The target is 8-oxo-dGTP diphosphatase.

Target sequence: MSKNLNIKQVTAAIAIQNGKVLITRRATNEKLAGLWEFPGGKLEANETLFECIEREIKEELGVLCLAKEIFTEAIYEYEFGAIKLIAIFIEFESTEFKLTVHDQAEWCFISELGQYELAPADIPIAKELIKCHQ

Starting binder: SLEGLSPEERRAALREIAQRYIDEAMALFRELEARGRLTDELEEAIFDVYVDLDIDKRIDMDGLVERVRALIARLREALQ

Folding the sequences together gives this model.
Amino acid sequence: MSKNLNIKQVTAAIAIQNGKVLITRRATNEKLAGLWEFPGGKLEANETLFECIEREIKEELGVLCLAKEIFTEAIYEYEFGAIKLIAIFIEFESTEFKLTVHDQAEWCFISELGQYELAPADIPIAKELIKCHQ
Amino acid sequence: SLEGLSPEERRAALREIAQRYIDEAMALFRELEARGRLTDELEEAIFDVYVDLDIDKRIDMDGLVERVRALIARLREALQ
Repeated sequence: MSKNLNIKQVTAAIAIQNGKVLITRRATNEKLAGLWEFPGGKLEANETLFECIEREIKEELGVLCLAKEIFTEAIYEYEFGAIKLIAIFIEFESTEFKLTVHDQAEWCFISELGQYELAPADIPIAKELIKCHQ
Repeated sequence: SLEGLSPEERRAALREIAQRYIDEAMALFRELEARGRLTDELEEAIFDVYVDLDIDKRIDMDGLVERVRALIARLREALQ
């Protein structure tokens, strides 16, 4: 009913280099601290999904990137609504990261994503990535 | 209580304050649910706060605290 109408769009960056994907760990003083995620954030008014992920990467990693195409989406349900996590392939202009909200960034072999304690919303994206990149 | 804290300490303290207010808002929300008085607007408002705390890693914590306090006032009014 009305409870399923509360859906927020959230972008997540999928950057792949030599069979590895970038994952980042939230800093200890943030919500969900210590969990790994694909970096990204909430879609804001008056921006496209590509503009959103490019803005978030600049804010969170301090580098420019180019969004290429949507990989997949996953719905993650909360008690009072859901987020639609939209995973977008990106290419970095530089990998000299300046982390602002994360305390680690790692290039992880896609096949090994299951070894990381991922934020719950990111798990379906990681599973799809593993499935598609055997 | 917030005086003399570093920026990082202040943010952490505000997050704890926000969480306590969110817990109070949830209790009021459950009371409204039990009485059949929930509206779509109230459900969306509490969802927005939960999601923002989870997702918006750079959220203005002073603003978040004020948003949750305003939400509590709305919930209490709806219980009248």

Every structure described here, and every gain, loss or lack of change in binding, was computed rather than measured.

## Mutant 1: E44Q+F47K+K57Q

In the starting binder, E44 grazed target N6, while F47, also on helix 2, nestled among target N6, K8, Y78, F80, G81 and A82. The binder's loop residue K57 formed salt bridges with target E37 and E60 and a hydrogen bond to the target G40 backbone.

Engineered into the starting design, E44Q+F47K+K57Q greatly loosened predicted binding. No reliable complex emerged. Charging an aromatic site and neutralizing a well-paired lysine could each have been costly.

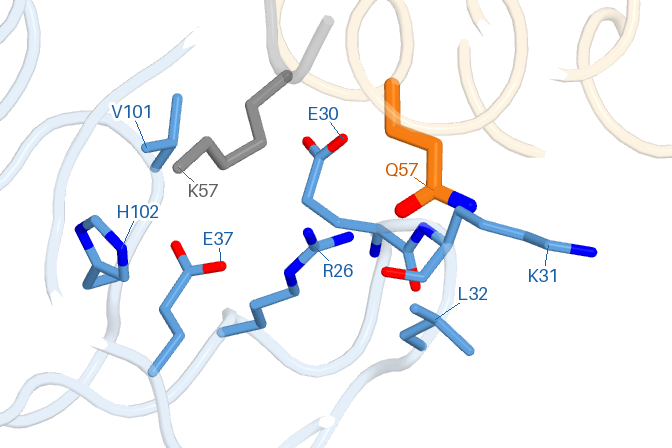
K57Q overlaid on the starting pose near target R26, E37 and V101, with the old side chain gray, the new one orange and target residues blue. Dashes in these pictures mark polar contacts in a single prediction; the text follows the consensus of the predictions, so the two can differ.

## Mutant 2: E44M+F47M+I55W

These swaps replaced E44 beside target N6, F47 in its pocket, and I55, which rested against target K42 farther along helix 2.

The predicted effect was unfavorable for binding. M44 made no lasting contact, M47 kept most of the pocket but lost target K8, and W55 reached target V10, I83 and A121 and hydrogen-bonded to target Y78. Flexible methionine may have filled the pocket less well than a ring, outweighing the additions.

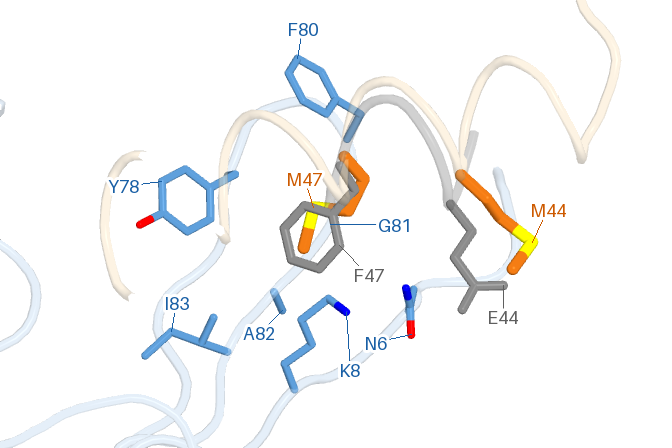
F47M and E44M with target N6, K8, Y78 and F80.

## Mutant 3: E43Q+E44Q

Two acids on helix 2 became amides. E43 had leaned on target K3, and E44 had brushed target N6.

According to the prediction, E43Q+E44Q made the binder no better or worse at holding the target. Q43 only skimmed target F80, and Q44 target L5 and N6, suggesting that neither charge had contributed much.

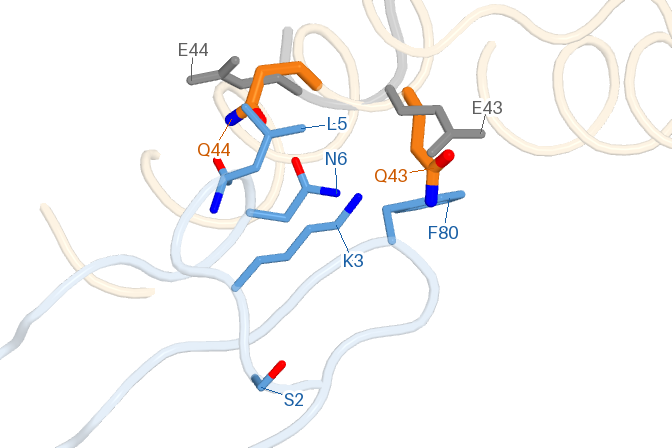
E43Q and E44Q with target K3, L5, N6 and F80.

## Mutant 4: M26E+F29G

M26 and F29, hydrophobic residues on the binder's helix 1, both lay against target F80.

Built into the starting design, M26E+F29G tightened predicted binding and became the running best. E26 still met target F80, despite the like charge of target E79 nearby, while G29 hardly reached it. Binder L38 and E43 now contacted F80, and binder R30 settled against E79. Removing the bulky ring may have let the binder close differently around this target loop, although neither swap was tested alone.

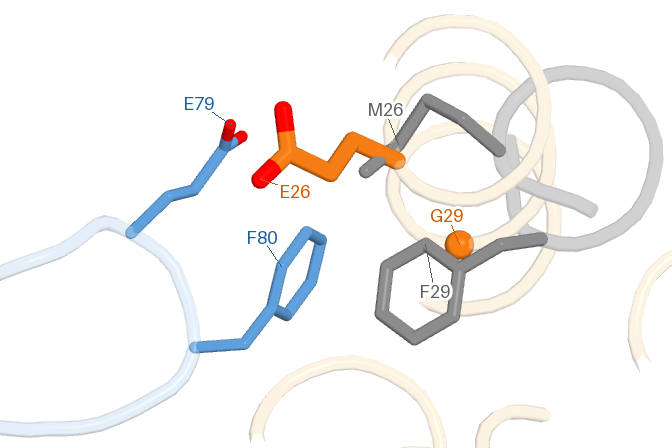
M26E and F29G with target E79 and F80.

## Mutant 5: R15Y+E16Y

On helix 1 of the running best, R15 only brushed target N29, and E16 had no regular partner.

For R15Y+E16Y, the computed effect on binding was neutral. Y15 lay along target E30 and K31 and hydrogen-bonded to the K31 backbone, while Y16 stayed unengaged. The added contacts brought no evident benefit.

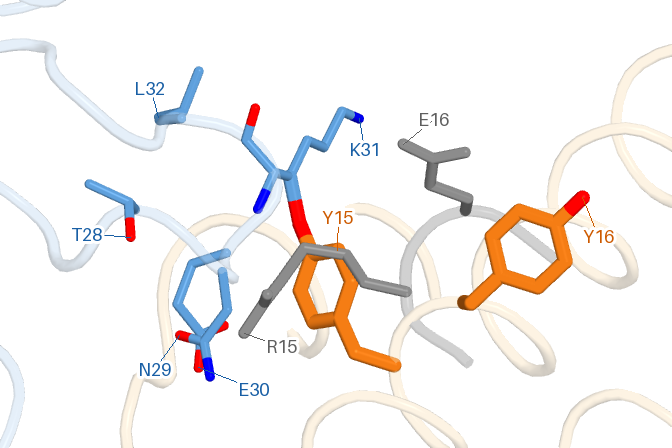
R15Y and E16Y with target N29, E30 and K31.

## Mutant 6: R30H+V51E+R58S

Binder R30 on helix 1 had formed a salt bridge with target E79, V51 on helix 2 had touched target K8, and loop residue R58 had touched target V101.

The prediction made this mutant far worse at holding the target, with no dependable bound arrangement. Although glutamate can pair with lysine, putting it in valine's place may have stripped water from a charge without enough compensation. Losing either arginine could also have mattered.

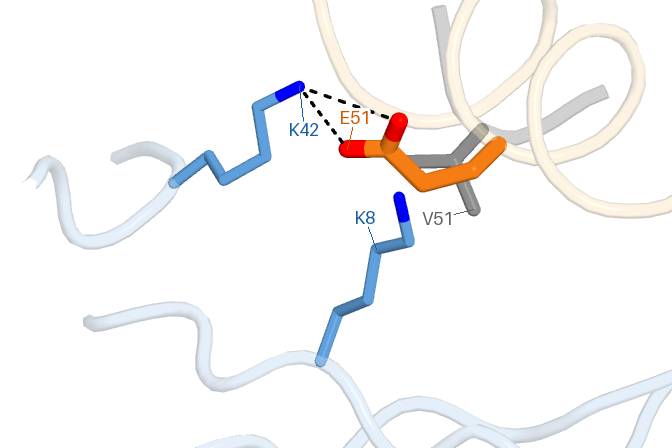
V51E with target K8 and K42.

## Mutant 7: F47W+V51D

Binder F47 occupied the pocket running from target N6 and K8 to Y78 and F80. One helical turn away, V51 also touched K8.

Introduced into the running best, F47W+V51D sharply weakened predicted binding, and the binder could not be placed with confidence. An acid at 51 was again a suspect, but this pair could not separate its effect from that of the larger ring.

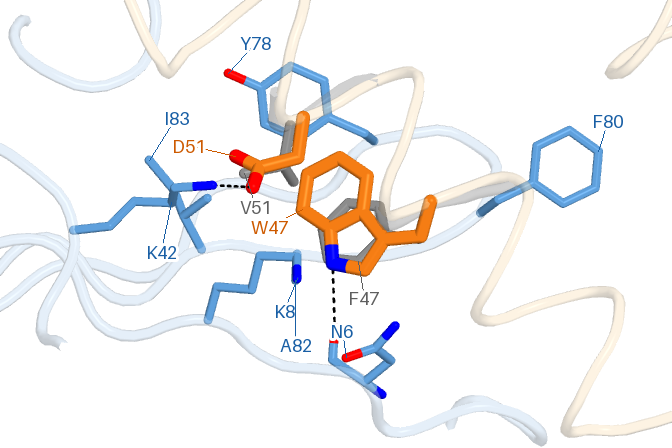
F47W and V51D with target N6, K8, K42, Y78 and F80.

## Mutant 8: E16F+R30F+D54E

Binder E16 was unpartnered, R30 paired with target E79, and D54 on helix 2 hydrogen-bonded to target Y78.

The modelled effect was neutral for binding. F16 remained free, F30 rested on target E79 and F80, and E54 engaged target R26 through a salt bridge and a backbone hydrogen bond. The new interactions may have roughly repaid those given up.

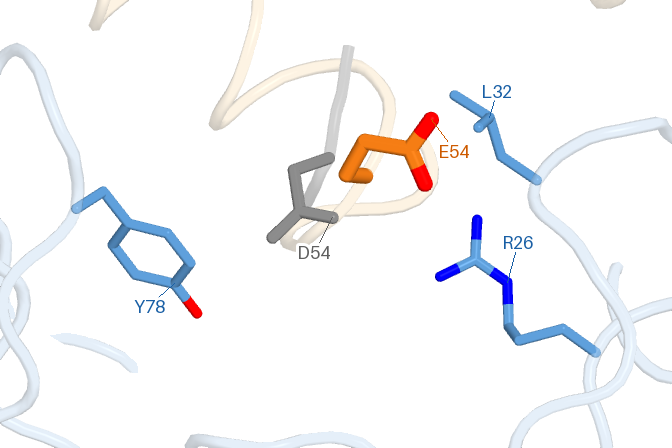
D54E with target R26, L32 and Y78.

## Mutant 9: G29Y+E44Q+V51E

Binder G29 was just within reach of target F80, E44 lay against target N6, and V51 against target K8.

According to the prediction, these swaps left the binder much worse at holding the target. No trustworthy complex resulted. E44Q had been tolerated in mutant 3, so suspicion fell on the acid at 51, with crowding by Y29 also possible.

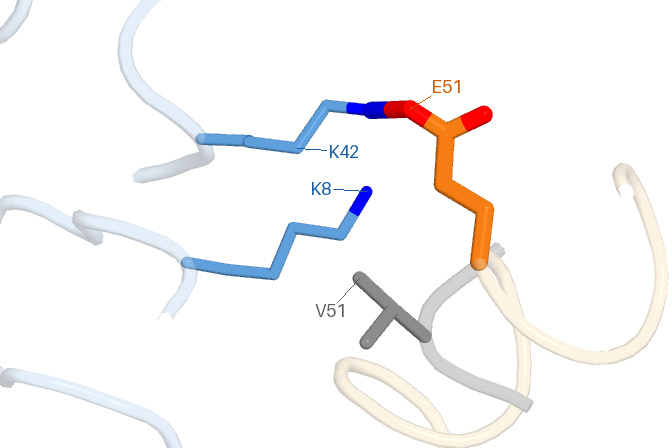
V51E beside target K8 and K42.

## Mutant 10: E16W+I55R

Binder E16 had no lasting contact, and I55, at the end of helix 2, touched target V10 in the running best.

Engineered into that design, E16W+I55R preserved predicted binding. W16 found no partner. R55 kept the V10 contact but approached the like charge of target R26, and binder K57 lost its hydrogen bond to target G40. Arginine's long hydrocarbon stem may have stood in for isoleucine.

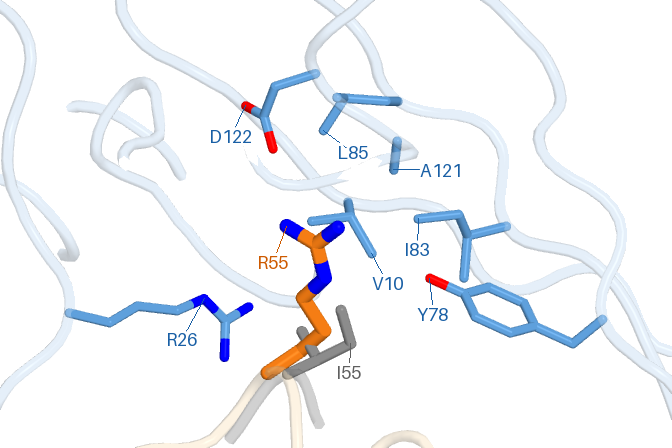
I55R with target V10, R26, Y78 and I83.

## Mutant 11: E16W+D48Y

The same swap at unpartnered E16 was combined with one at D48, which formed a salt bridge from helix 2 to target K8.

The predicted effect was strongly unfavorable for binding, and the binder's placement was uncertain. Because E16W had just been tolerated, D48Y was the likelier cause, perhaps through loss of the charge pair or added bulk beside K8.

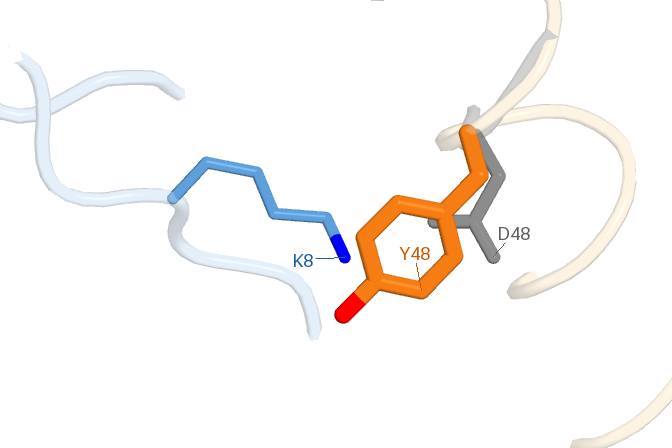
D48Y overlaid on the earlier design's pose beside target K8.

## Mutant 12: E16D+E43N+F47W

Binder E16 remained unengaged, E43 touched target F80, and F47 sat in the adjoining pocket.

According to the prediction, E16D+E43N+F47W made the binder better at holding the target, and all three swaps joined the running best. D16 made no regular contact, while N43 touched target F80 and hydrogen-bonded to its backbone. W47 kept phenylalanine's partners, added target I83, and hydrogen-bonded to the backbones of target N6 and A82.

Tryptophan offers a broader ring and an NH donor, which plausibly suited a pocket lined partly by backbone, though N43 may have shared the credit. The result also pointed to V51D as the trouble in mutant 7.

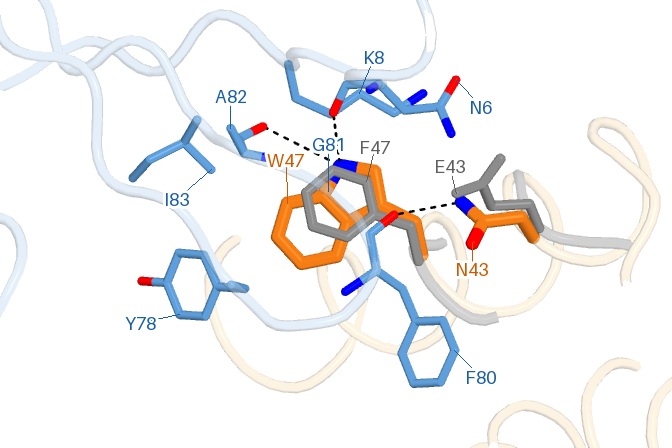
F47W and E43N with target N6, F80, A82 and I83.

## Mutant 13: R15V+Y50R

Binder R15 now touched target E30 and hydrogen-bonded to the target N29 backbone. Y50, on helix 2, leaned on target Y78.

Added to the running best, R15V+Y50R tightened predicted binding, and both swaps were carried forward. V15 met target K31, while R50 retained the Y78 contact despite lying near that same lysine. Binder Q19 and L53 also engaged K31, and binder R11 gained a salt bridge to target E30, although W47 lost its bond to target A82. A smaller residue at 15 may have let helix 1 settle against this target loop, but neither swap was isolated.

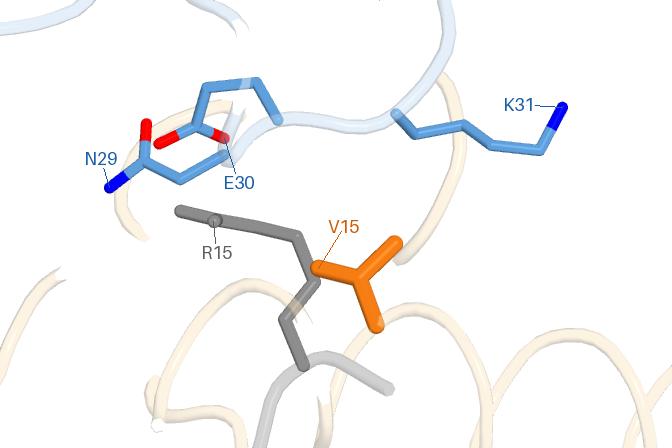
R15V with target N29, E30 and K31.

## Mutant 14: N43Y+L53E+I55F

Along the binder's helix 2, N43 bonded to the target F80 backbone, L53 touched target K31, and I55 touched target V10.

The computed effect was unfavorable for binding. Y43 bonded to the target G81 backbone instead, E53 formed a salt bridge with target K31, and F55 added contacts with target I83 and K42. Meanwhile, binder W47 gained target I7 and a bond to A82, but lost target Y78, I83 and its bond to N6. The new residues may have disturbed the tryptophan's fit.

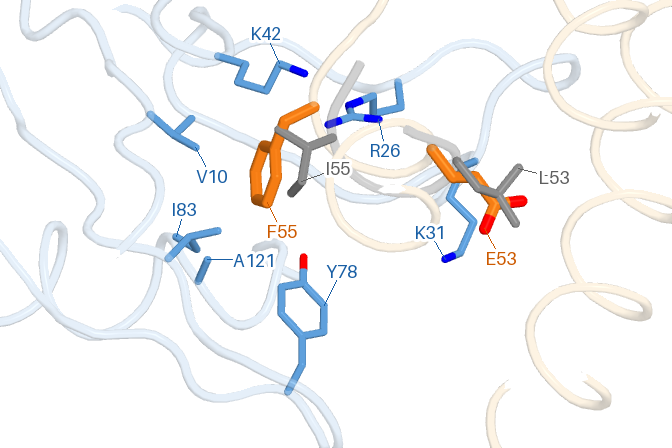
I55F and L53E with target V10, K31, K42 and I83.

## Mutant 15: V15K+N43W+I46M

Binder V15 rested on target K31, while N43 and I46 on helix 2 both met target F80.

The prediction made this mutant far worse at holding the target. W43 and M46 preserved the F80 contacts, but K15 sat near positively charged target R26, and binder R11 and Q19 lost their links to target E30 and K31. Charge repulsion may have displaced helix 1, though the bulk of W43 could have contributed.

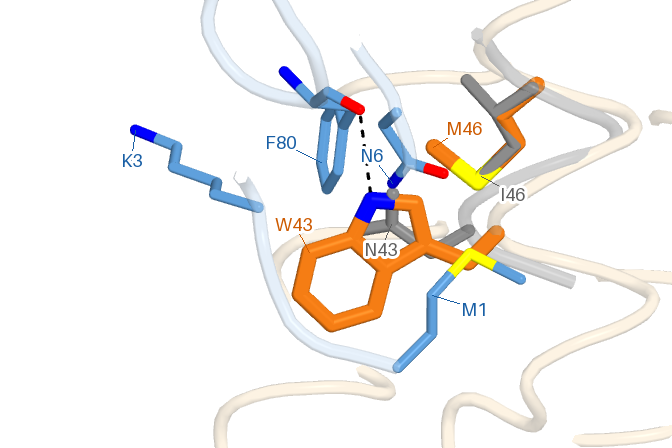
N43W and I46M with target K3, N6 and F80.

## Mutant 16: E8Q+W47E

Binder E8, early in helix 1, only grazed target N29. W47 filled its pocket and bonded to the target N6 backbone.

Placed in the running best, E8Q+W47E greatly loosened predicted binding, leaving no credible bound structure. Since E8 was peripheral, the probable cause was replacing a broad ring with a smaller, charged side chain that prefers water.

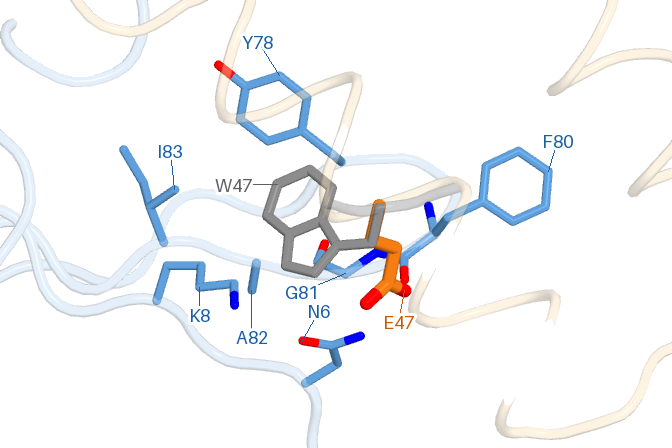
W47E overlaid on the earlier design's pose among target N6, K8, Y78 and F80.

## Mutant 17: W47T+D48Y+D54E

Beside the pocket-filling W47, binder D48 paired with target K8. D54 paired with target K31 and shared a backbone hydrogen bond with target R26.

The predicted effect on binding was unfavorable. T47 bonded to the target F80 and G81 backbones but lay against only G81. Y48 touched target K8 without a charge pair, and E54 exchanged target K31 for a hydrogen bond to target Y78. An underfilled pocket and lost salt bridges were plausible costs. The contacts did not explain why D48Y accompanied a larger drop in mutant 11.

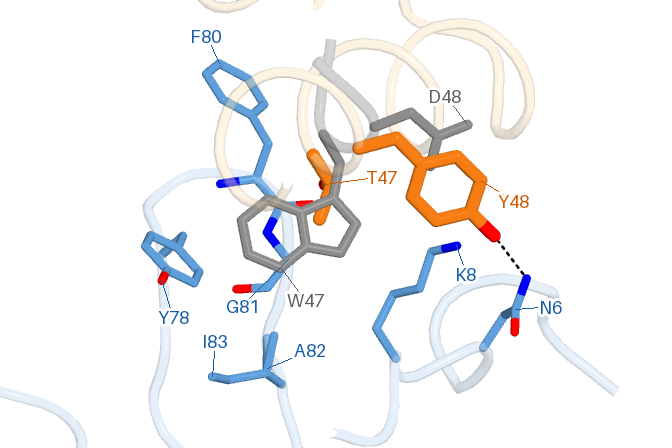
W47T and D48Y with target K8, Y78, F80 and G81.

## Mutant 18: W47S+V51Q+R58K

Binder W47 occupied the pocket, V51 touched target K8, and loop residue R58 hydrogen-bonded to target T100.

According to the prediction, these swaps made the binder much worse at holding the target. Its bound position could not be established. Serine and glutamine probably removed too much nonpolar surface around target K8, while the role of the milder R58K remained unknown.

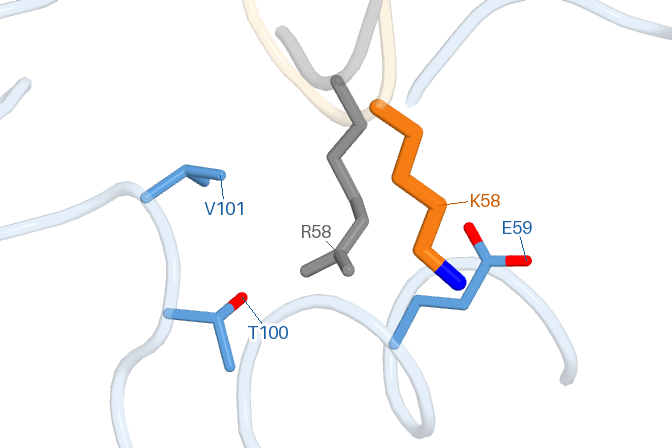
R58K overlaid on the earlier design's pose near target E59, T100 and V101.

## Mutant 19: E26M+R50H+K57R

Binder E26 touched target F80, and R50 touched target Y78. K57 bridged target E37 and E60 and bonded to the target G40 backbone.

Engineered into the running best, E26M+R50H+K57R severely weakened predicted binding. M26 and H50 kept their aromatic partners, whereas R57 retained the E37 bridge but lost E60 and G40. Lysine's compact charged tip may have fitted where arginine's broad, flat group could not, although the other swaps may also have cost something.

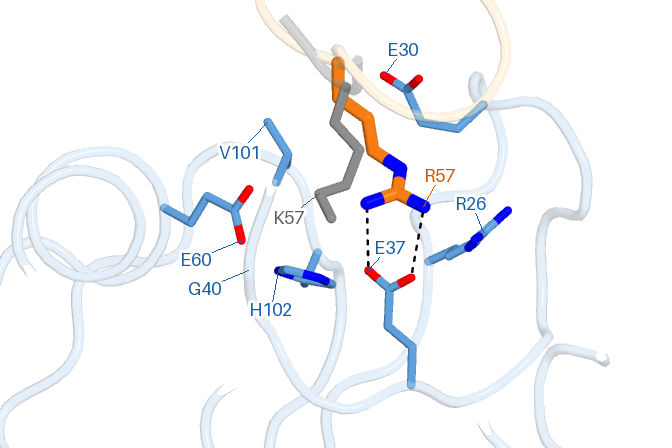
K57R with target R26, E37, G40 and E60.

## The overall best design

Mutant 13 was the best of the series. It carried R15V+E16D+M26E+F29G+E43N+F47W+Y50R and was predicted to bind far better than the start, with a confidently modelled interface.

Final binder: SLEGLSPEERRAALVDIAQRYIDEAEALGRELEARGRLTDELNEAIWDVRVDLDIDKRIDMDGLVERVRALIARLREALQ

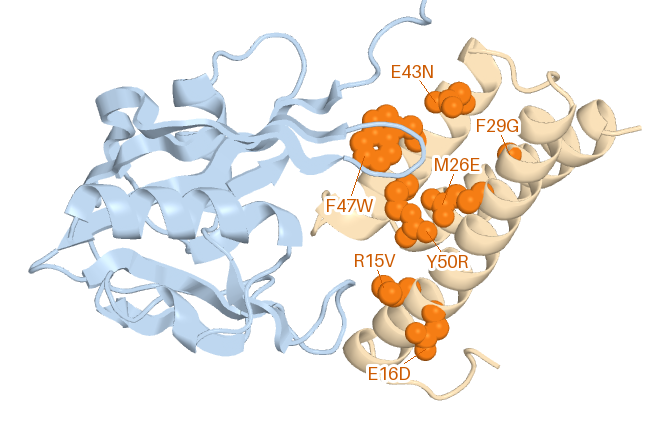
The whole final complex, with the target pale blue, the binder pale orange and side chains that differ from the start as orange spheres.

## What this target wants

The predictions favored a large aromatic residue at binder position 47, between target N6 and K8 and the stretch from Y78 to I83. Tryptophan supplied both broad contact and backbone hydrogen bonding in the best design. Beside it, the favored binder kept an acid at 48 and a small hydrophobic residue at 51, both meeting target K8. A lysine at 57 linked target E37, E60 and G40.

Two target loops offered further support. Binder E26, L38, N43 and I46 surrounded target F80, with glycine at 29 perhaps making room. Binder V15, Q19, L53 and D54 gathered around target K31, while R11 paired with target E30. Between these patches, binder R50 rested on target Y78. Position 16 never made a steady contact.

The predictions argued against smaller or charged residues at binder position 47, acidic or polar ones at 51, tyrosine at 48, and replacing K57, even with arginine. Lysine at 15 and aromatic residues at 43 or 55 also appeared only in poorer mutants. Because every mutant combined swaps, these preferences remain inferences, best supported where they recurred, at positions 47 and 51.